# Single swaps in a minibinder against a DUF3263 domain-containing protein

The target was a DUF3263 domain-containing protein from Actinomycetes.

Target sequence: MEHIPAPRDGDEPAPPAAAEPALSEREQQILAFEQKWWKHAGAKEQAIRDTFELSSTRYYQLLNALLDNPAALAHDPVLVGRLRRLRSTRARTRRR

Starting binder sequence: PTIREQAIEEVTELFKQMVEVIVEILREGTLESLSELIYIVKGTLQDMYMIVMEAIEEEKEEEAQQ

A model of the two together, with the target as the first chain:
């Protein structure tokens, strides 16, 4: 008779892989890309095309979805927090 | 609001948010939190710079329409 052992509280070293991070390699590359400096928006747009072969519209759709992904926050909480604050600030001030 | 006024508001808001986070980090006072402080300042300066550059470009475009 095999029973599920009770996990030790607060010290379970290696749970089953049922709670794996979900970030793909491309998603991680997008986060790394967002740490770079650009002199102007056109330079960033060109680098997006060169790096990901994506239009700026598609890139930012992917980035916006990524910012709402809990795995992205866990991967780099400082970066994701910054980008979320920027998104919120611009949404509030850029409406027409 | 004017393009200039909007950019000032955005930069001011980001600066205020940065200061709030910095104060929290300094109250922690650990070396790990100091590296986070530097990372936050670096990224926030990046955001402010882009806001200003976009505003300069928009102002030039508006002047060209007059």
């Amino acid at each position: 008779m095999e029973h599920i052992p009770a996990p030790r509280d607060g010290d379970e070293p290696a749970p089953p892989a049922a709670a794996e991070p979900a970030l793909s390699e491309r998603e991680q590359q997008i986060l790394a890309f967002e740490q770079k400096w650009w002199k102007h928006a056109g330079a960033k747009e060109q680098a997006i095309r060169d790096t990901f072969e994506l239009s700026s519209t598609r890139y930012y759709q992917l980035l916006n979805a990524l910012l709402d992904n809990p795995a992205a926050l866990a991967h780099d909480p400082v970066l994701v927090g910054r980008l979320r604050r920027l998104r919120s600030t611009r949404a509030r001030t850029r409406r027409r | 609001p004017t393009i200039r006024e909007q950019a000032i508001e955005e930069v001011t808001e980001l600066f205020k948010q940065m200061v709030e986070v910095i104060v929290e980090i300094l109250r922690e006072g650990t070396l790990e939190s100091l590296s986070e402080l530097i990372y936050i300042v670096k990224g926030t300066l990046q955001d402010m710079y882009m806001i200003v550059m976009e505003a300069i470009e928009e102002e030039k475009e508006e002047e060209a329409q007059q």

Nothing was measured experimentally; every structure and outcome described here is a computed prediction.

## Step 1: T44Y

In the model, T44Y left the binder about as sticky toward the target as the starting design. The threonine, in the binder's second helix, had only grazed target R82. Tyrosine lay against that arginine and hydrogen-bonded to target R85. Elsewhere, binder Q6 reached target R94, while binder E36 lost touch with target V78. These changes brought no net benefit, and T44 was retained.

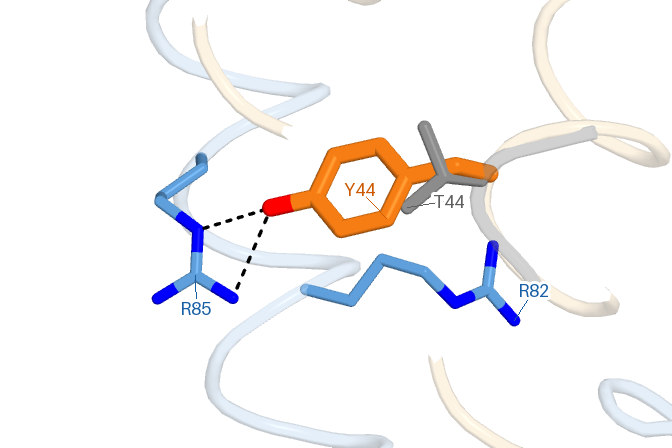
Binder swap T44Y beside target R82 and R85, with the old side chain in gray, the new one in orange and target residues in blue. Each close-up shows one of several predicted models, with close polar atoms joined by dashes; the discussion ignores those that don't recur across predictions.

## Step 2: Y39R

Y39R was predicted to be a large improvement. The second-helix tyrosine had hydrogen-bonded to target Q35 and rested against target Q35 and V78. Arginine kept the hydrogen bond and the V78 contact, and added a salt bridge to target D76. Pairing with this acid probably accounted for the gain, outweighing a lost contact between binder I40 and target V78. This design became the running best.

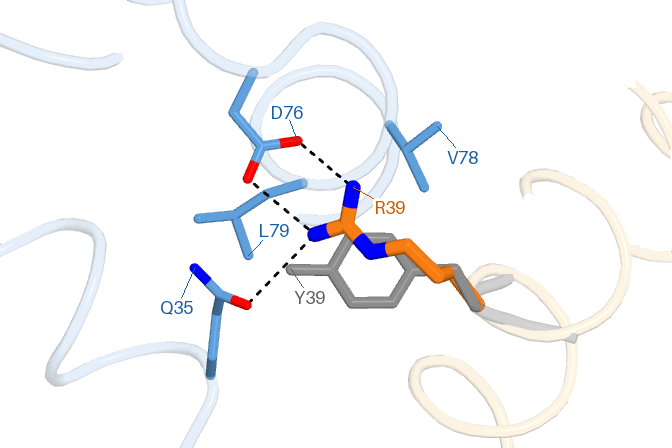
Binder swap Y39R with target Q35, D76, V78 and L79.

## Step 3: Q6T

With Q6T, the computed interface was better than that of the running best. Glutamine, near the start of the binder's first helix, had leaned on target T93, whereas the shorter threonine only brushed target T93 and R94. The contacts did not explain the gain. T6 was carried forward alongside R39.

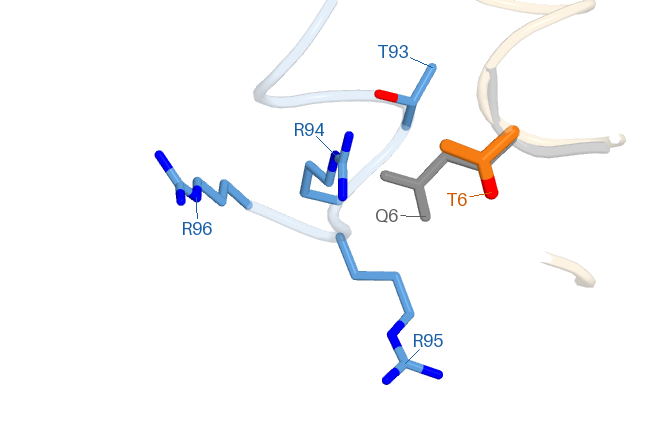
Binder swap Q6T with target T93, R94, R95 and R96.

## Step 4: L14W

L14W made the modelled binder much less sticky. Leucine in the first helix had sat against target L86, and tryptophan spread across target R85, L86 and T89. Binder I51 gained contacts with target L86 and T89, but binder E10 traded its salt bridge to target R90 for one to R92 and lost its hydrogen bond to target T93. Binder E9 also left T93. The bulky ring probably shifted the helices out of their preferred fit, and L14 was kept.

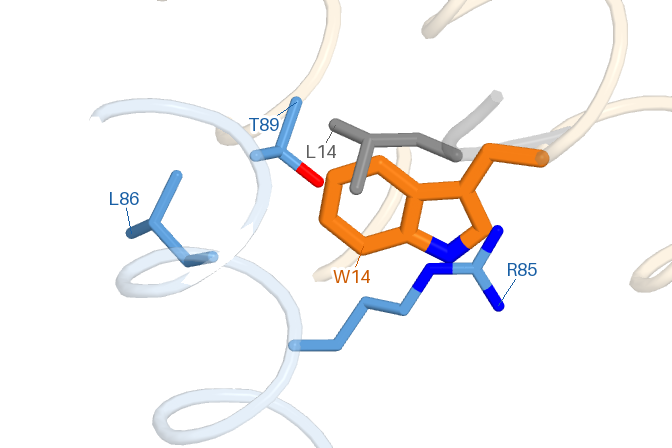
Binder swap L14W with target R85, L86 and T89.

## Step 5: K42R

The prediction for K42R was a probable wash. Lysine in the second helix had made only glancing contact with target W37. Arginine preserved the positive charge and donated a hydrogen bond to the backbone of target Q35. That bond apparently added little, perhaps because it required a long, flexible side chain to be held in place. The swap was not adopted.

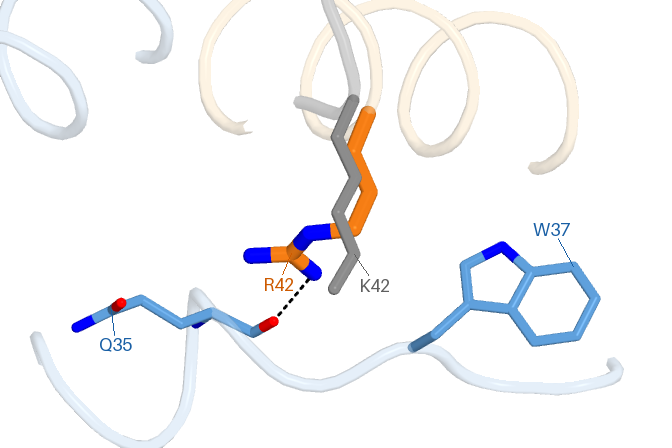
Binder swap K42R with target Q35 and W37.

## Step 6: D47A

The interface predicted for D47A was far worse than that of the running best. Aspartate, midway along the second helix, had formed a salt bridge with target R82 and fitted against both R82 and L86. With alanine, the binder could not be placed reliably on the target, so no new contacts could be described. The aspartate was probably an anchor, supplying both charge and fit, and it was retained.

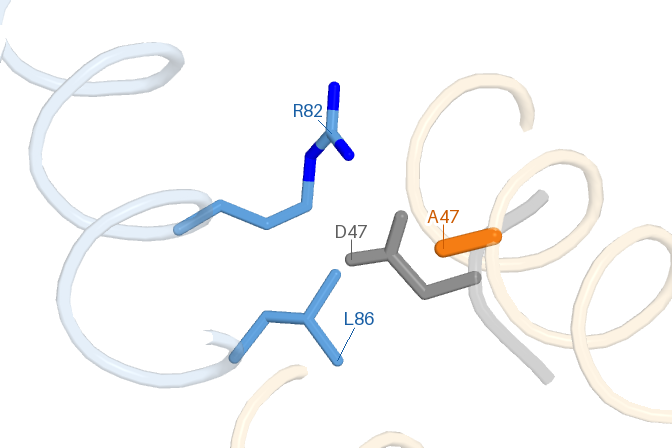
Binder swap D47A with target R82 and L86.

## Step 7: E9H

E9H was expected to make the binder neither more nor less sticky. Glutamate and histidine at this first-helix position both lay against target T93, suggesting that the contact did not need a negative charge. One turn along, binder E13 lost its contact with target T89 and its salt bridge to target R92, without evident cost. The running best kept E9.

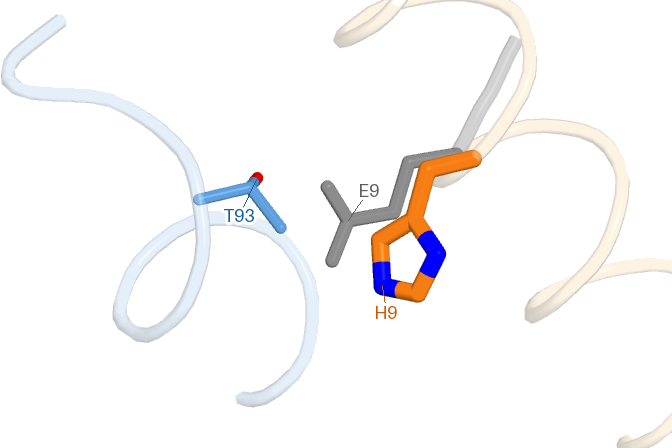
Binder swap E9H with target T93.

## Step 8: E13L

E13L came out as a large predicted impairment. The first-helix glutamate had touched target T89 and paired with target R92; leucine preserved only the T89 contact. A nonpolar side chain probably suited this arginine-rich stretch poorly. The missing salt bridge was unlikely to be the whole explanation, however, because it had also disappeared with E9H at no apparent cost. E13 stayed.

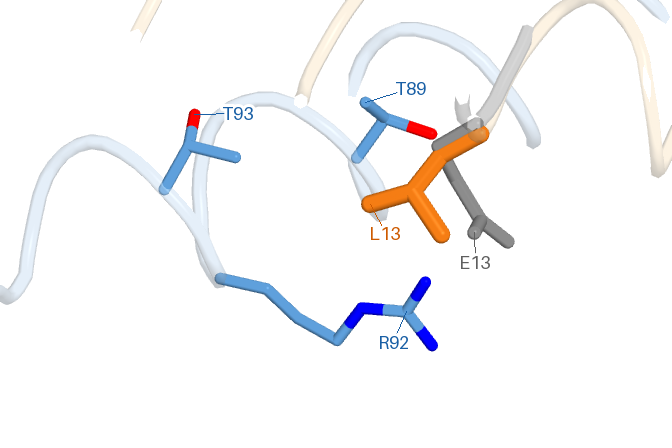
Binder swap E13L with target T89, R92 and T93.

## Step 9: Q46W

Q46W gave a modelled interface much poorer than that of the running best. Glutamine in the second helix had rested on W37, in a target loop. Tryptophan also met W37, but binder Y49 lost its own contact with that residue. The larger ring may have crowded the loop and disturbed its fit against the tyrosine. The swap was discarded.

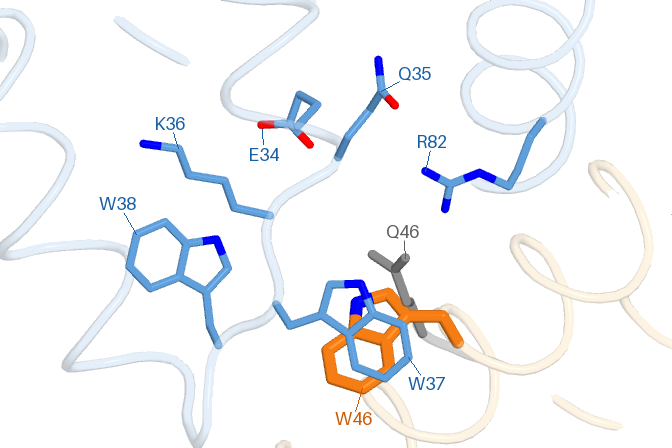
Binder swap Q46W with target E34, Q35, K36, W37, W38 and R82.

## Step 10: E54M

E54M left predicted stickiness essentially unchanged. Glutamate, late in the second helix, had formed a salt bridge with target R90, whereas the uncharged methionine only skimmed target A41 and R90. The bridge therefore seemed dispensable, possibly because binder E10 could also pair with R90. With nothing gained, E54 remained.

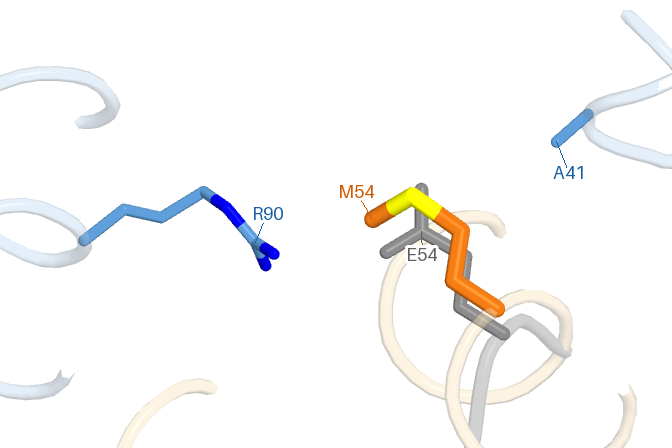
Binder swap E54M with target A41 and R90.

## Step 11: R39F

R39F was computed to be a severe impairment. The binder's arginine had paired with target D76 while lying along target V78. Phenylalanine could form no salt bridge and made only faint contact with V78. Both aromatic residues tried here, tyrosine and phenylalanine, thus fared far worse than arginine, supporting the inference that a positive charge near D76 mattered. R39 was kept.

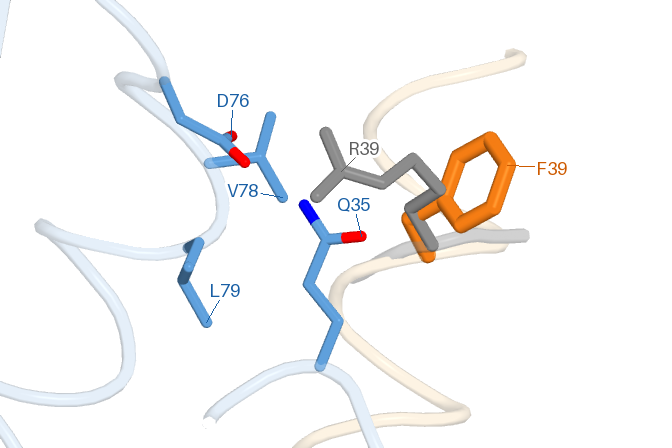
Binder swap R39F with target Q35, D76, V78 and L79.

## Step 12: I40V

The predicted interface for I40V was worse than that of the running best. Isoleucine and valine at this second-helix position each made only marginal contact with target V78, so the contacts offered no explanation. Valine has one carbon fewer and may have filled the local space less well. I40 was retained.

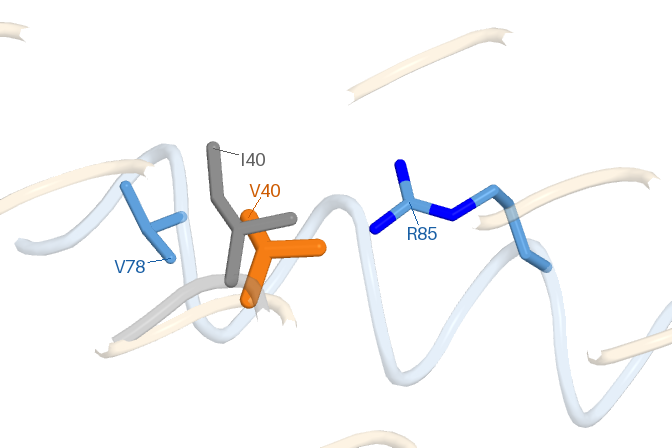
Binder swap I40V with target V78 and R85.

## Step 13: Q17D

In the model, Q17D made no appreciable difference to stickiness. Glutamine in the first helix had lain against target R85 and hydrogen-bonded to target T89. The shorter aspartate kept the R85 contact, lost the hydrogen bond and formed no salt bridge despite its charge. General attraction to the nearby arginines may have offset the loss. The swap was not carried forward.

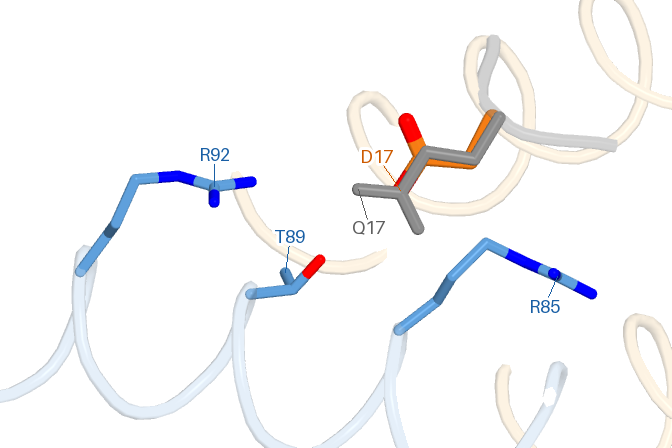
Binder swap Q17D with target R85, T89 and R92.

## Step 14: I25K

I25K was a predicted improvement. Neither isoleucine nor lysine, toward the end of the binder's first helix, made any sustained contact with the target. Elsewhere, binder E58 gained a salt bridge to target R94. The benefit was presumably indirect, perhaps through a small adjustment of the binder's helices, although the contacts did not show how. K25 joined T6 and R39 in the running best.

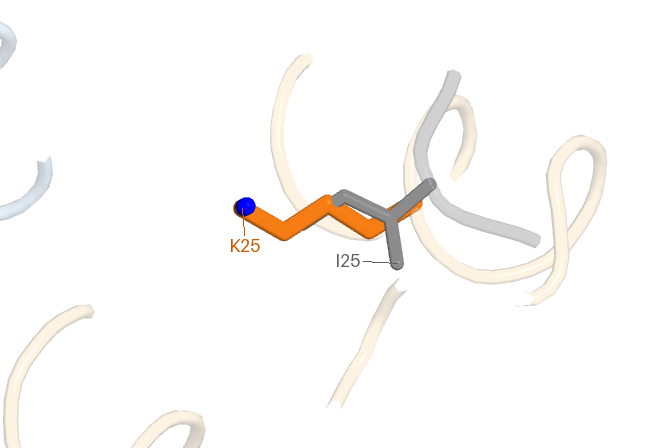
Binder swap I25K, with no target residue close enough to be drawn.

## Step 15: Y49K

Y49K gave a computed interface inferior to that of the running best. The second-helix tyrosine had covered target W37 and K39 and hydrogen-bonded to the backbone of K39. Lysine only grazed target W37, W38 and K39, and a new contact between binder L45 and target W37 did not compensate. The loop probably favored a broad ring with a hydroxyl over a flexible positive side chain next to its own lysine. Y49 stayed.

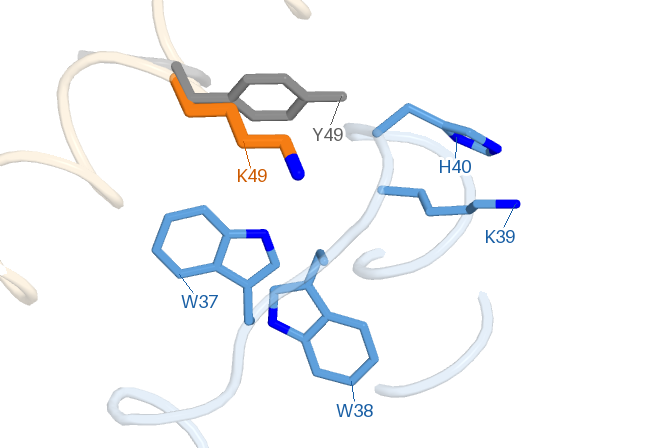
Binder swap Y49K with target W37, W38, K39 and H40.

## Step 16: E36L

E36L was predicted to leave the binder about equally sticky. Glutamate, early in the second helix, had rested against target V78. Leucine, though nonpolar like that valine, made less contact with it, while binder Q46 gained a hydrogen bond to the backbone of target Q35. The position seemed to contribute little, and E36 was retained.

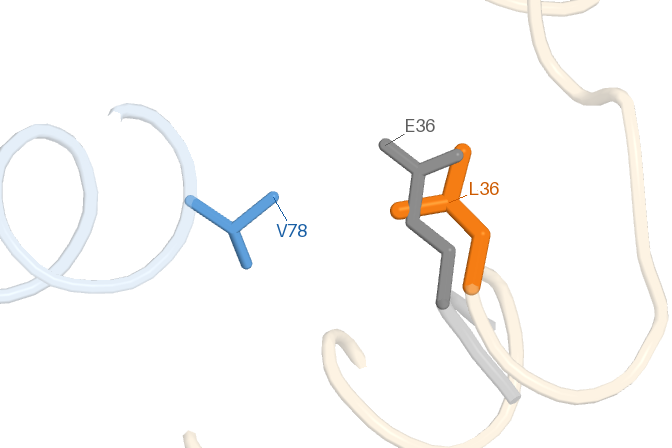
Binder swap E36L with target V78.

## Final design

The best design overall was the one from step 14, carrying Q6T, I25K and Y39R. Its interface was predicted with confidence and was far better than that of the starting design.

Final binder sequence: PTIRETAIEEVTELFKQMVEVIVEKLREGTLESLSELIRIVKGTLQDMYMIVMEAIEEEKEEEAQQ

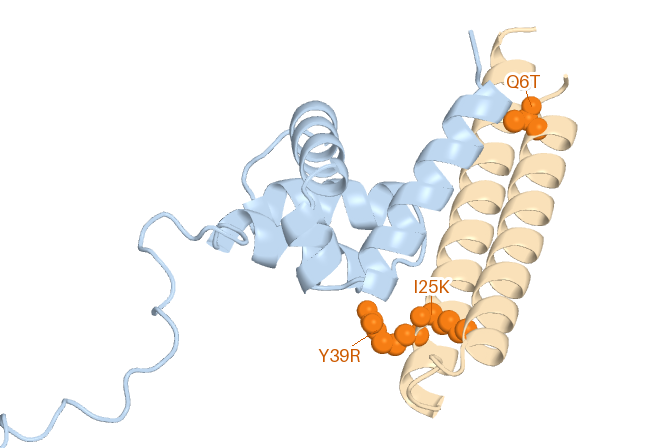
The whole final complex, with the target in pale blue, the binder in pale orange and the side chains that differ from the start as orange spheres.

## What the predictions favored for this target

The predictions favored specific charge pairs on the binder's second helix: arginine at position 39 opposite target D76, and aspartate at 47 against target R82 and L86. The target loop from W37 to A41 was met by binder Q46, Y49 and M50, with glutamine preferred to tryptophan at 46 and tyrosine to lysine at 49. M50 was not varied.

Along the target's arginine-rich helix, the models favored leucine at binder position 14, against target L86 and T89, and glutamate at 13, beside T89. Binder E10 and E58 formed salt bridges there but were not varied. Binder T6, K25 and I40 were preferred to the alternatives despite little or no direct contact, while positions 9, 17, 36, 42, 44 and 54 each tolerated the swap tried.

The changes to avoid, by these predictions, were tryptophan at binder positions 14 or 46, nonpolar replacements for the charges at 13, 39 or 47, lysine at 49 and valine at 40. Extra contacts alone did not ensure a better predicted interface.